# Shaping an antibody interface with N(4)-acetylcytidine amidohydrolase

The target is N(4)-acetylcytidine amidohydrolase from Vibrio cholerae serotype O1: MSISTQITFFEFLTPLVASGQKTITIRDKSESHYVPGTRVEVFTLETQRKVCEIDILAVEPLKFDEINEFHAEQEAIELPKLKALIQEIYPNIDELYVITYQLAK

The starting binder is an antibody Fv: VH: QVQLVQSGAEVKKPGASVKVSCKAFGYTFAEDNIHWVRQAPGQGLEWVGWIHIKLNVKNYAQKFQGRVTMTRDTSISTAYMELSRLRSDDTAVYYCARQDKDRRALVIWGQGTMVTVSS VL: DIQMTQSPSSVSASVGDRVTIACRASESIEKYLNWYQQRPGKAPQLLIYAASNLESGVPSRFSGSGSGTDFTLTINSLQPEDFATYYCQQSYIAPWTFGGGTKLEIK

This is the structural model for those sequences.
């Protein structure tokens, strides 16, 4: 499996990524193979338009029940909305991964 | 081992609808996107649209907006394209193809489904 | 939408020849240009992705180059199995539009 160099976000989230307000994304195992120290291109999910580039800082496991206000702040989404979005995307999931990143400069 | 198998050829009258299926084998269906591309006899390739399988998000080329619907059933690893209000210039081979996110390319193609629209 | 213009629309060549096919985008697509080969009666097959990267199993006589708006596919030392139609496609932004195709015929 080659190193992933691309990542997608819902279009409404991409301004938050591009401004640096949103510094984590929470994904399932299928998207957990990003490598710290690598640069990744950000695209919109809906139109696959290039938005910006990010540098991956960390990839760490996280259980759904451990999502808290610190994650919500880093996601730039209110905690109830964040948890609802994750449950919609990943129903009945137990194990998630927090991908921490920063804008590439 | 990885393949996409499409439903068989269809003959339709103008004004009817057609629904083409595309069944995936050998990979986790929900992890990649499916594109639909058509090719009229003797003509080039034309992008129809795509569906994000996991999230059920769709994007259609403008000329098909309002006439095409792309769906999927993850329980049977199958994507569908339905085209309504058919006309003779919809006669084409319709392909489904799997998008590889790492290469941003259509890496696996179905065998194609001929749709003939004639009066 | 980004228009993709291929030239020539057809070319006649002999086994052993070197052939170059051009593809031009109506605006910059950076490196996000793919090439496909389609043999008669068959589905297209990916040859090259991201302008210059060969798909696994593609012979080294195929190469791609370019970025921005101008791209080329080159086939060095044509073989009989290379007579097919070739399509470029941008994958920079949806719709992922194709070029009009180039039919490569044996002379």
């Amino acid at each position: 499996m080659s190193i992933s160099t691309q990542i997608t976000f819902f279009e409404f989230l991409t301004p938050l990524v591009a401004s640096g307000q949103k510094t984590i994304t929470i994904r399932d195992k299928s998207e957990s193979h990003y490598v710290p120290g690598t640069r990744v291109e950000v695209f919109t999910l809906e139109t696959q338009r290039k938005v910006c580039e990010i540098d991956i800082l960390a990839v760490e496991p996280l259980k759904f029940d451990e999502i808290n206000e610190f994650h919500a702040e880093q996601e730039a989404i209110e905690l109830p909305k964040l948890k609802a979005l994750i449950q919609e995307i990943y129903p009945n999931i137990d194990e998630l991964y927090v991908i921490t990143y920063q804008l590439a400069k | 081992q990885v393949q996409l198998v499409q439903s068989g050829a269809e003959v339709k009258k103008p004004g009817a609808s057609v629904k083409v299926s595309c069944k995936a084998f050998g990979y986790t269906f929900a992890e990649d996107n499916i594109h639909w591309v058509r090719q009229a006899p003797g003509q080039g390739l034309e992008w129809v649209g795509w569906i994000h399988i996991k999230l059920n998000v769709k994007n259609y080329a403008q000329k098909f907006q309002g006439r095409v619907t792309m769906t999927r059933d993850t329980s049977i690893s199958t994507a569908y394209m339905e085209l309504s209000r058919l006309r003779s210039d919809d006669t084409a081979v319709y392909y489904c193809a799997r998008q590889d996110k790492d290469r941003r390319a259509l890496v696996i193609w179905g065998q194609g489904t001929m749709v003939t629209v004639s009066s | 939408d980004i228009q993709m213009t291929q030239s020539p629309s057809s070319v006649s060549a002999s086994v052993g020849d070197r052939v170059t096919i051009a593809c031009r985008a109506s605006e910059s697509i950076e490196k996000y240009l793919n090439w496909y080969q389609q043999r008669p009666g068959k589905a297209p097959q990916l040859l090259i992705y991201a302008a210059s990267n060969l798909e696994s199993g593609v012979p080294s006589r195929f190469s791609g180059s370019g970025s921005g708006t101008d791209f080329t596919l080159t086939i060095n030392s044509l073989q009989p199995e290379d007579f097919a139609t070739y399509y470029c496609q941008q994958s920079y932004i949806a719709p992922w539009t194709f070029g009009g195709g180039t039919k490569l015929e044996i002379k």

The site centers on the target loop from Leu45 to Lys50 and the nearby strand residues Gln6, Glu41 and Phe43. In the starting model, heavy-chain CDR-H2 covers target Phe10, Leu45 and Ile89, CDR-H3 and light-chain CDR-L3 meet around target Gln48, and CDR-L1 faces target Glu41 and Lys50.

Residues are numbered sequentially along each chain, not by an antibody scheme. Each mutant is made from, and compared with, the best design so far, called the incumbent. All structures and binding effects are computed, and none has been tested experimentally.

## CDR-L3 and the central target loop

The first mutant has glutamate in place of light-chain Ile93 and phenylalanine in place of light-chain Ala94. In the computational screen, the pair is predicted to strengthen binding greatly, and it becomes the incumbent. Phe94 keeps alanine's backbone hydrogen bond to target Thr47 and adds packing against target Thr47 and Gln48, whereas Glu93 gives up isoleucine's packing on target Arg49. CDR-H3 also gains contacts with target Ser4, Gln6 and His33. The ring's extra surface is a plausible source of the gain, although the two substitutions are not separated.

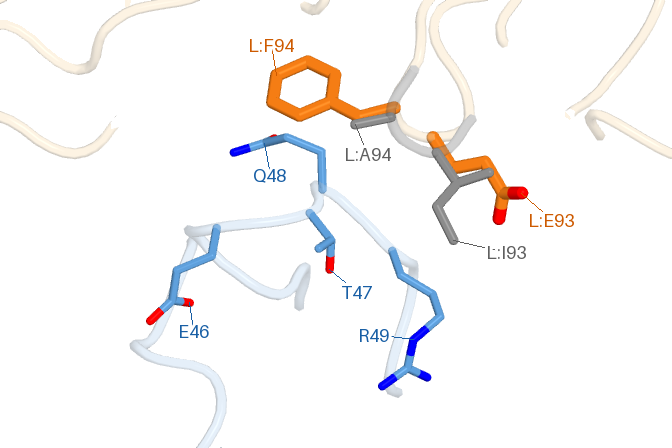
Light-chain Ala94 to phenylalanine and Ile93 to glutamate, with old side chains gray, new ones orange and target Glu46 to Arg49 blue. Only one of the repeated predictions is pictured each time, with dashes for its possible hydrogen bonds; some don't hold up in repeat predictions, and the text doesn't count them.

## The heavy-chain loops

The next mutant puts isoleucine in place of heavy-chain Val57, asparagine in place of heavy-chain Asp102 and serine in place of light-chain Tyr92. The predicted effect is slightly favorable, and all three are carried forward. Ile57 keeps target Leu45 and trades target Glu46 for Phe10, a more natural partner for a hydrocarbon side chain. Asn102 only brushes the target's N-terminal segment in this model, and Ser92 loses tyrosine's packing on target Lys50.

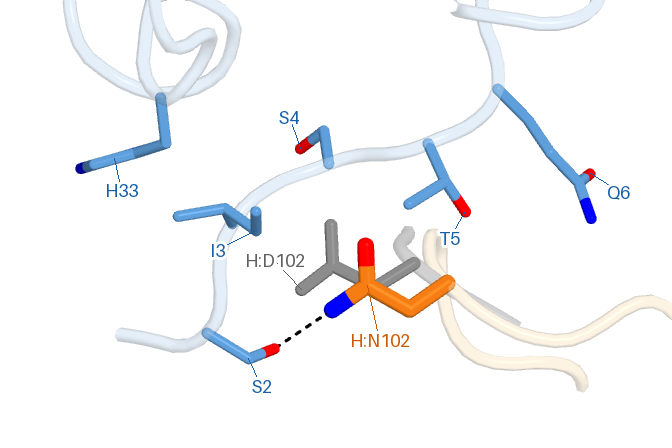
Heavy-chain Asp102 to asparagine, beside target Ser2 to Gln6 and His33.

Four heavy-chain substitutions follow: aspartate in place of both Glu31 and Asn33, threonine in place of Gln99 and lysine in place of Arg103. Computed binding is slightly up, making this the new incumbent. Asp31 grazes target Ser30, and the other three make no stable contact, so the contacts do not explain the gain.

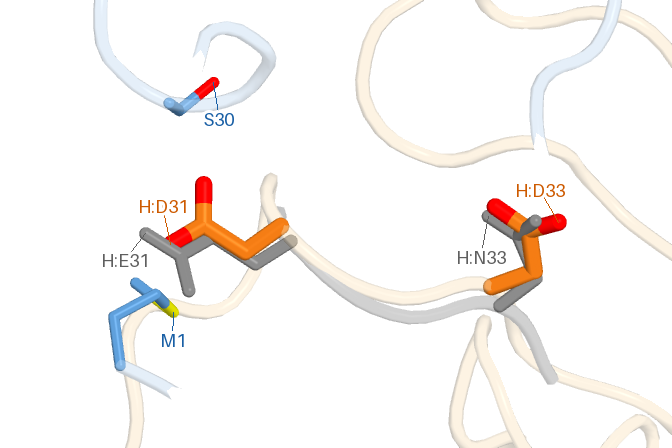
Heavy-chain Glu31 and Asn33, each changed to aspartate, with target Met1 and Ser30.

Glutamine in place of heavy-chain Asp31, with leucine in place of heavy-chain Trp50, greatly weakens predicted binding, and the incumbent stays. Position 31 has little contact to lose, but Trp50 lies against target Leu45 and Glu46, and leucine holds neither. Loss of the broad indole surface is the likelier cause.

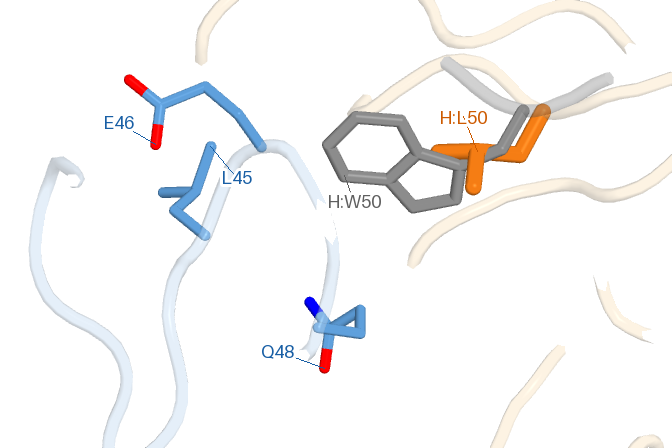
Heavy-chain Trp50 to leucine, with target Leu45, Glu46 and Gln48.

Another mutant has methionine in place of heavy-chain Leu55, tryptophan in place of heavy-chain Ile57, leucine in place of light-chain Glu30 and asparagine in place of light-chain Lys31. The computed verdict is that binding worsens. Met55 keeps leucine's partners, while Trp57 exchanges target Leu45 for Glu46. The light chain loses its salt bridges to target Lys50 and Glu41, so the cost may lie in either chain.

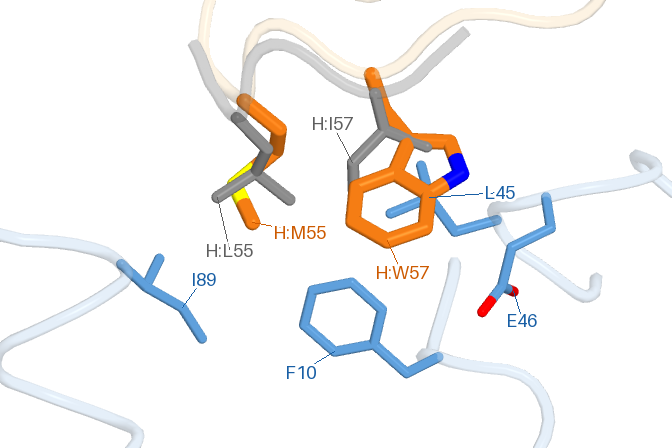
Heavy-chain Leu55 to methionine and Ile57 to tryptophan, with target Phe10, Leu45, Glu46 and Ile89.

## Around target Gln48 and Gln6

The binder with arginine in place of both light-chain Lys31 and Phe94 is predicted to fall far short of the incumbent. Arg31 preserves the salt bridge to target Glu41, which directs suspicion to position 94. There, ring packing across target Glu46 to Gln48 and the backbone bond to target Thr47 give way to other hydrogen bonds along the loop. These apparently make a poor replacement, perhaps because burying a charged group is costly.

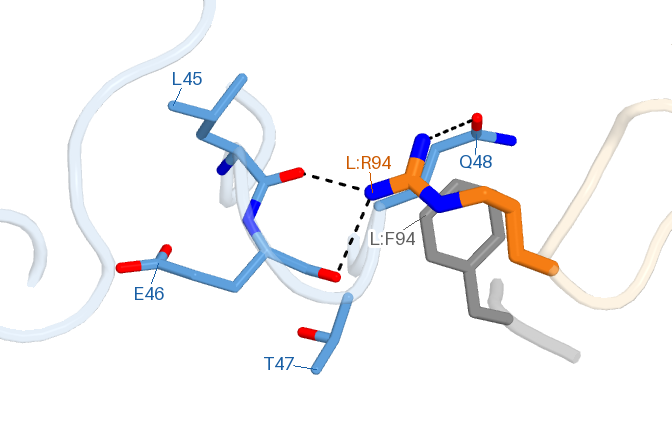
Light-chain Phe94 to arginine, beside target Leu45 to Gln48.

Next come isoleucine in place of heavy-chain Thr28, arginine in place of heavy-chain Thr99, aspartate in place of heavy-chain Asn102 and serine in place of light-chain Asn53. The screen predicts essentially unchanged binding, and none is adopted. In the incumbent, Asn102 now hydrogen-bonds to target Ile3, Thr5 and Gln6, and the similarly shaped aspartate keeps much of this network. Arg99 adds a hydrogen bond to target Gln48 without a net gain for the mutant, while positions 28 and 53 stay clear of the target.

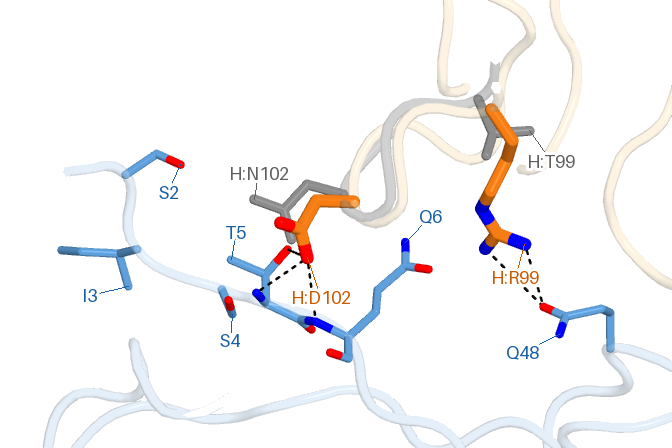
Heavy-chain Asn102 to aspartate and Thr99 to arginine, with target Ser2 to Gln6 and Gln48.

Consider phenylalanine in place of heavy-chain Ile57, aspartate in place of heavy-chain Asn59, histidine in place of heavy-chain Arg104 and tryptophan in place of light-chain Glu93. The modeled effect is strongly unfavorable. Asp59 loses the hydrogen bond to the target Glu46 backbone, and His104 loses arginine's contacts with target Gln6, Phe43 and Gln48. Trp93 reaches target Glu11 and Pro15, but the whole antibody sits differently, so individual effects cannot be read off.

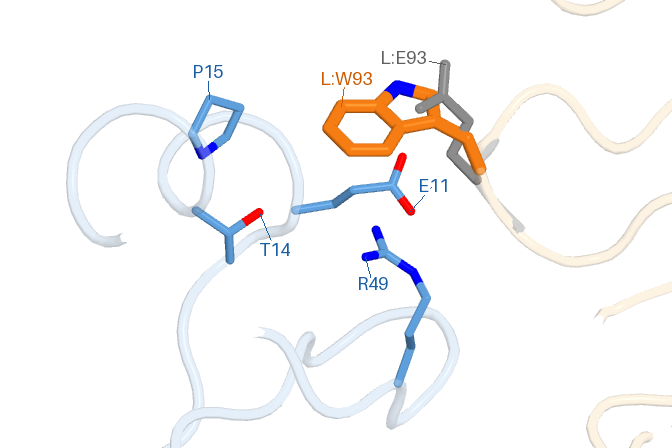
Light-chain Glu93 to tryptophan, with the old binder laid onto the new pose, near target Glu11, Thr14, Pro15 and Arg49.

With tyrosine in place of heavy-chain Arg104 and glutamine in place of light-chain Glu30, predicted binding is sharply down. Tyr104 still lies against target Gln6 and Phe43 but lacks arginine's hydrogen bonds to target Gln48, and heavy-chain Asn102 loses its bonds to the backbone of target Ile3 and Thr5. Gln30 retains a hydrogen bond to target Lys50. Packing alone seems insufficient at position 104.

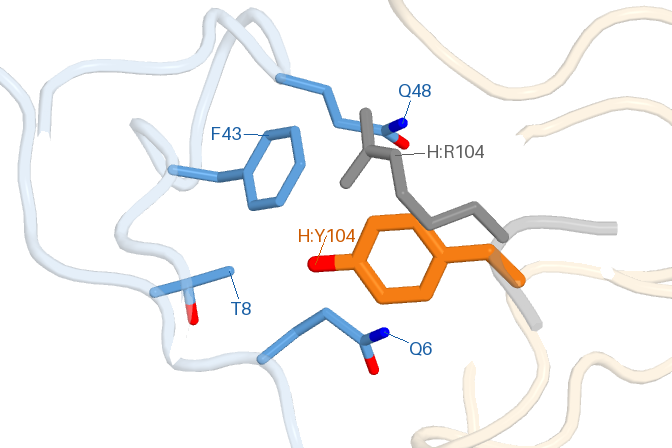
Heavy-chain Arg104 to tyrosine, with target Gln6, Thr8, Phe43 and Gln48.

Tyrosine in place of heavy-chain Arg104 returns, now with valine in place of heavy-chain Ile57 and arginine in place of both light-chain Tyr32 and Ser92. This set greatly weakens modeled binding. Position 104 again lets go of target Gln48, Val57 loses target Phe10, and Arg32 lacks tyrosine's hydrogen bonds to target Glu41 and Lys50. Arg92 also brings a positive charge close to target Arg49, probably adding repulsion.

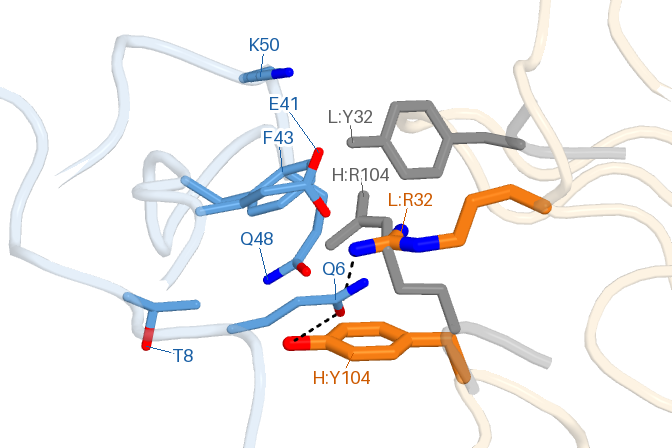
Heavy-chain Arg104 to tyrosine and light-chain Tyr32 to arginine, with target Gln6, Glu41, Phe43, Gln48 and Lys50.

For lysine in place of heavy-chain Arg104 and threonine in place of light-chain Phe94, the predicted verdict is weaker binding. Lys104 keeps arginine's packing and its bond to the target Gln48 backbone, losing the bond to that residue's side chain. Thr94 keeps the backbone bond to target Thr47 but no longer covers target Glu46. This mutant alone cannot say which loss matters.

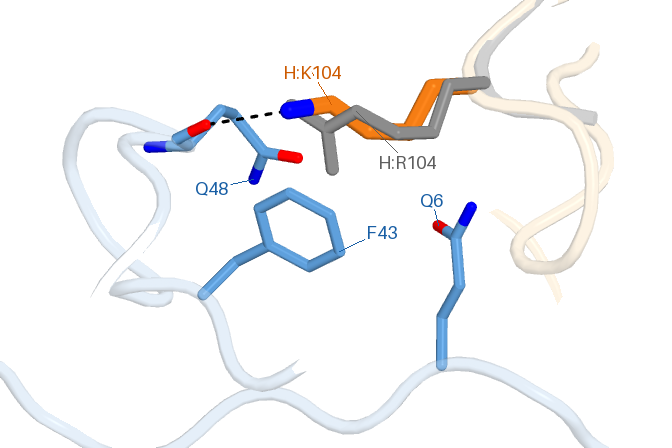
Heavy-chain Arg104 to lysine, with target Gln6, Phe43 and Gln48.

## The hydrophobic patch and the adjoining loop

The binder with glutamine in place of heavy-chain Ile57 and tyrosine in place of light-chain Ser92 is expected to underperform the incumbent. Both Gln57 and neighboring heavy-chain Leu55 are now out of contact with target Phe10, suggesting that a polar amide suits this patch poorly. Tyr92, like serine, only skims the target, although CDR-L1 also loses a salt bridge and a hydrogen bond.

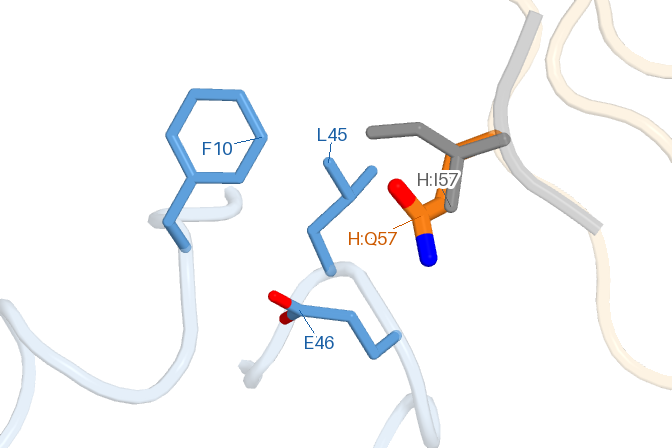
Heavy-chain Ile57 to glutamine, with target Phe10, Leu45 and Glu46.

A light-chain mutant has asparagine in place of Lys31, threonine in place of Phe94 and arginine in place of Trp96. The screen predicts weaker binding. The salt bridge to target Glu41 disappears, as does the ring's packing on target Glu46, and an extra hydrogen bond from Thr94 apparently does not compensate. Arg96 makes only glancing contact with target Gln48, whose side chain loses its bond to heavy-chain Arg104.

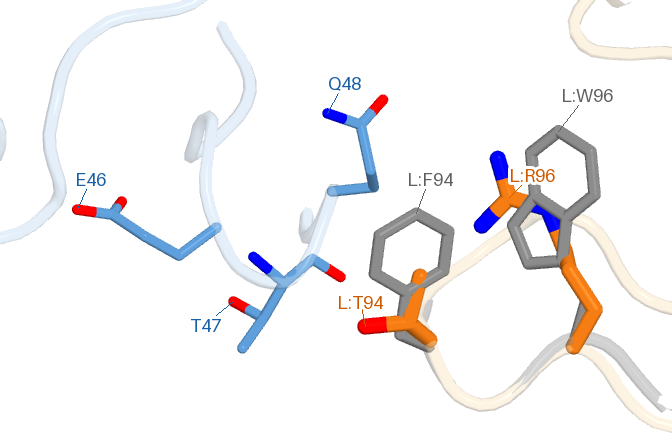
Light-chain Phe94 to threonine and Trp96 to arginine, beside target Glu46 to Gln48.

With proline in place of heavy-chain Arg104, tyrosine in place of light-chain Ser92 and serine in place of light-chain Phe94, computed binding is far below the incumbent's. Pro104 retains only target Gln6, and heavy-chain Asn102 loses hydrogen bonds, perhaps because proline constrains CDR-H3. Ser94 bonds to the loop's backbone but packs only against target Thr47. New contact between Tyr92 and target Lys50 does not rescue the mutant.

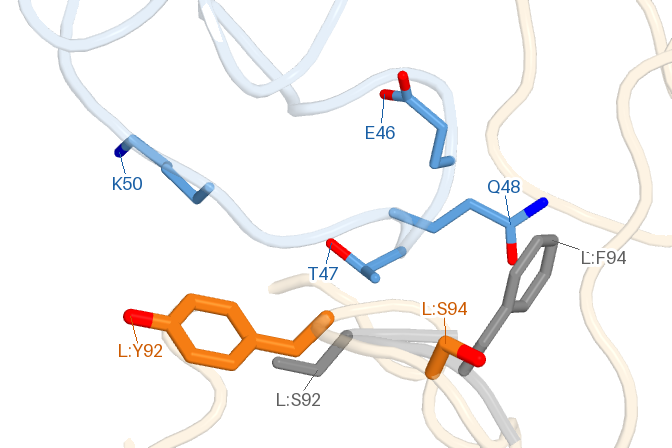
Light-chain Phe94 to serine and Ser92 to tyrosine, with target Glu46 to Gln48 and Lys50.

## CDR-H3 and the light-chain face

Now take tyrosine in place of heavy-chain Asn102 and, in the light chain, serine in place of Tyr32, glutamine in place of Glu93 and histidine in place of Phe94. The predicted effect is very unfavorable. The bulky Tyr102 reaches target His33 but gives up much of asparagine's bonding to the N-terminal segment. Ser32 loses target Glu41, Phe43 and Lys50 altogether, and His94 misses target Glu46, while Gln93 still rests on target Arg49. Several losses probably add up.

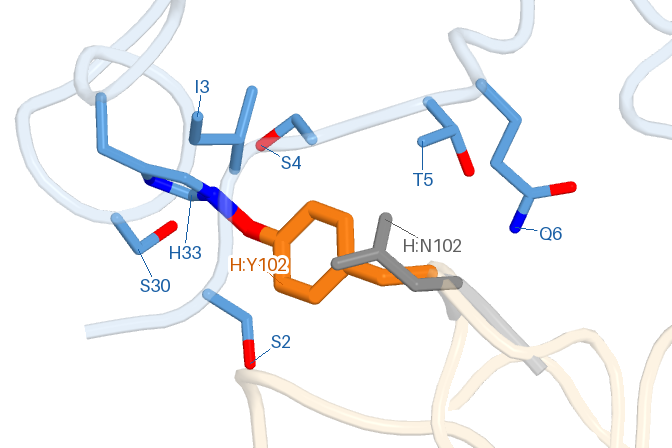
Heavy-chain Asn102 to tyrosine, with target Ser2 to Gln6, Ser30 and His33.

Lysine in place of heavy-chain Arg104, paired with serine in place of light-chain Glu30, leaves modeled binding about the same, and the incumbent is retained. Lysine again packs against target Gln6 and Phe43 and bonds to the target Gln48 backbone. Ser30 drops the salt bridge to target Lys50, which therefore looks dispensable. By inference, the earlier pairing of Lys104 with light-chain Thr94 suffers mainly from the threonine.

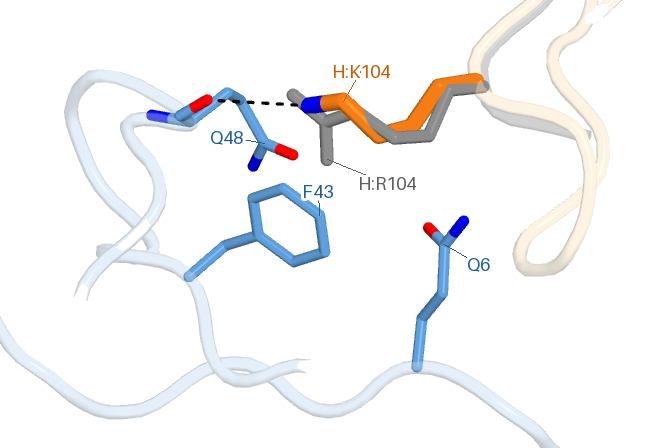
Heavy-chain Arg104 to lysine, beside target Gln6, Phe43 and Gln48.

For methionine in place of heavy-chain Leu55, tyrosine in place of light-chain Ser92 and threonine in place of light-chain Phe94, the computed verdict is worse binding. Met55 keeps target Phe10 and Ile89, and Tyr92 gains contacts with target Arg49 and Lys50. However, Thr94 again lacks the packing on target Glu46, heavy-chain Asn59 loses its bond to that residue, and heavy-chain Ile57 slips off target Phe10. The missing ring is again a likely contributor.

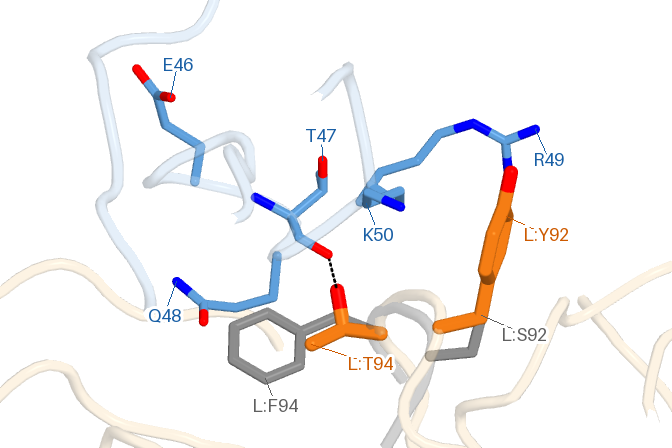
Light-chain Phe94 to threonine and Ser92 to tyrosine, beside target Glu46 to Lys50.

## The whole interface

The best design is the third mutant, predicted to bind far better than the start: VH: QVQLVQSGAEVKKPGASVKVSCKAFGYTFADDDIHWVRQAPGQGLEWVGWIHIKLNIKNYAQKFQGRVTMTRDTSISTAYMELSRLRSDDTAVYYCARTDKNKRALVIWGQGTMVTVSS VL: DIQMTQSPSSVSASVGDRVTIACRASESIEKYLNWYQQRPGKAPQLLIYAASNLESGVPSRFSGSGSGTDFTLTINSLQPEDFATYYCQQSSEFPWTFGGGTKLEIK

It carries heavy-chain Asp31, Asp33, Ile57, Thr99, Asn102 and Lys103, with light-chain Ser92, Glu93 and Phe94. Its interface is modeled with confidence.

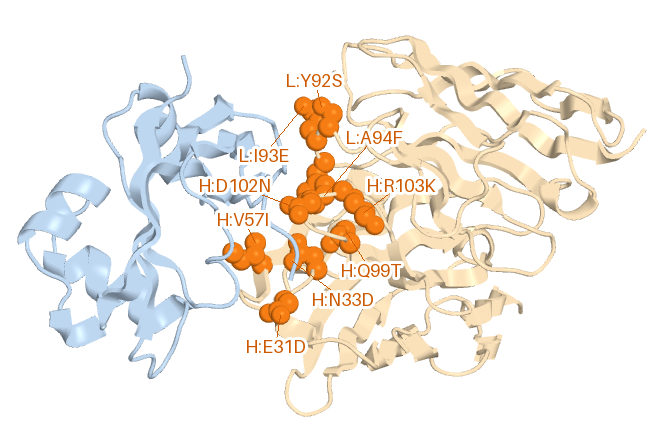
The final complex, with the target pale blue, the binder pale orange and side chains that differ from the start as orange spheres.

The predictions favor a binder that holds the target's central loop with both chains. At light-chain 94 they favor phenylalanine, spread across target Glu46 to Gln48 and bonded through its backbone to target Thr47. Every mutant replacing it fares worse, though always alongside other substitutions. At heavy-chain 104 they favor a long, positively charged side chain, arginine or lysine, that lies against target Gln6 and Phe43 while bonding to the target Gln48 backbone.

Around this center, the models favor tryptophan at heavy-chain 50 and aliphatic residues at heavy-chain 55 and 57, covering target Phe10, Leu45 and Ile89. Asparagine or aspartate at heavy-chain 102 suits the target's N-terminal segment. Heavy-chain Asn59, light-chain Tyr32 and a positive charge at light-chain 31 also appear worth keeping, although that evidence comes from combined substitutions.

The predictions argue against tyrosine, histidine or proline at heavy-chain 104, small or polar residues at light-chain 94, leucine at heavy-chain 50, glutamine at heavy-chain 57 and a positive charge beside target Arg49. In these models, contacts added elsewhere do not make up for losses at the central positions.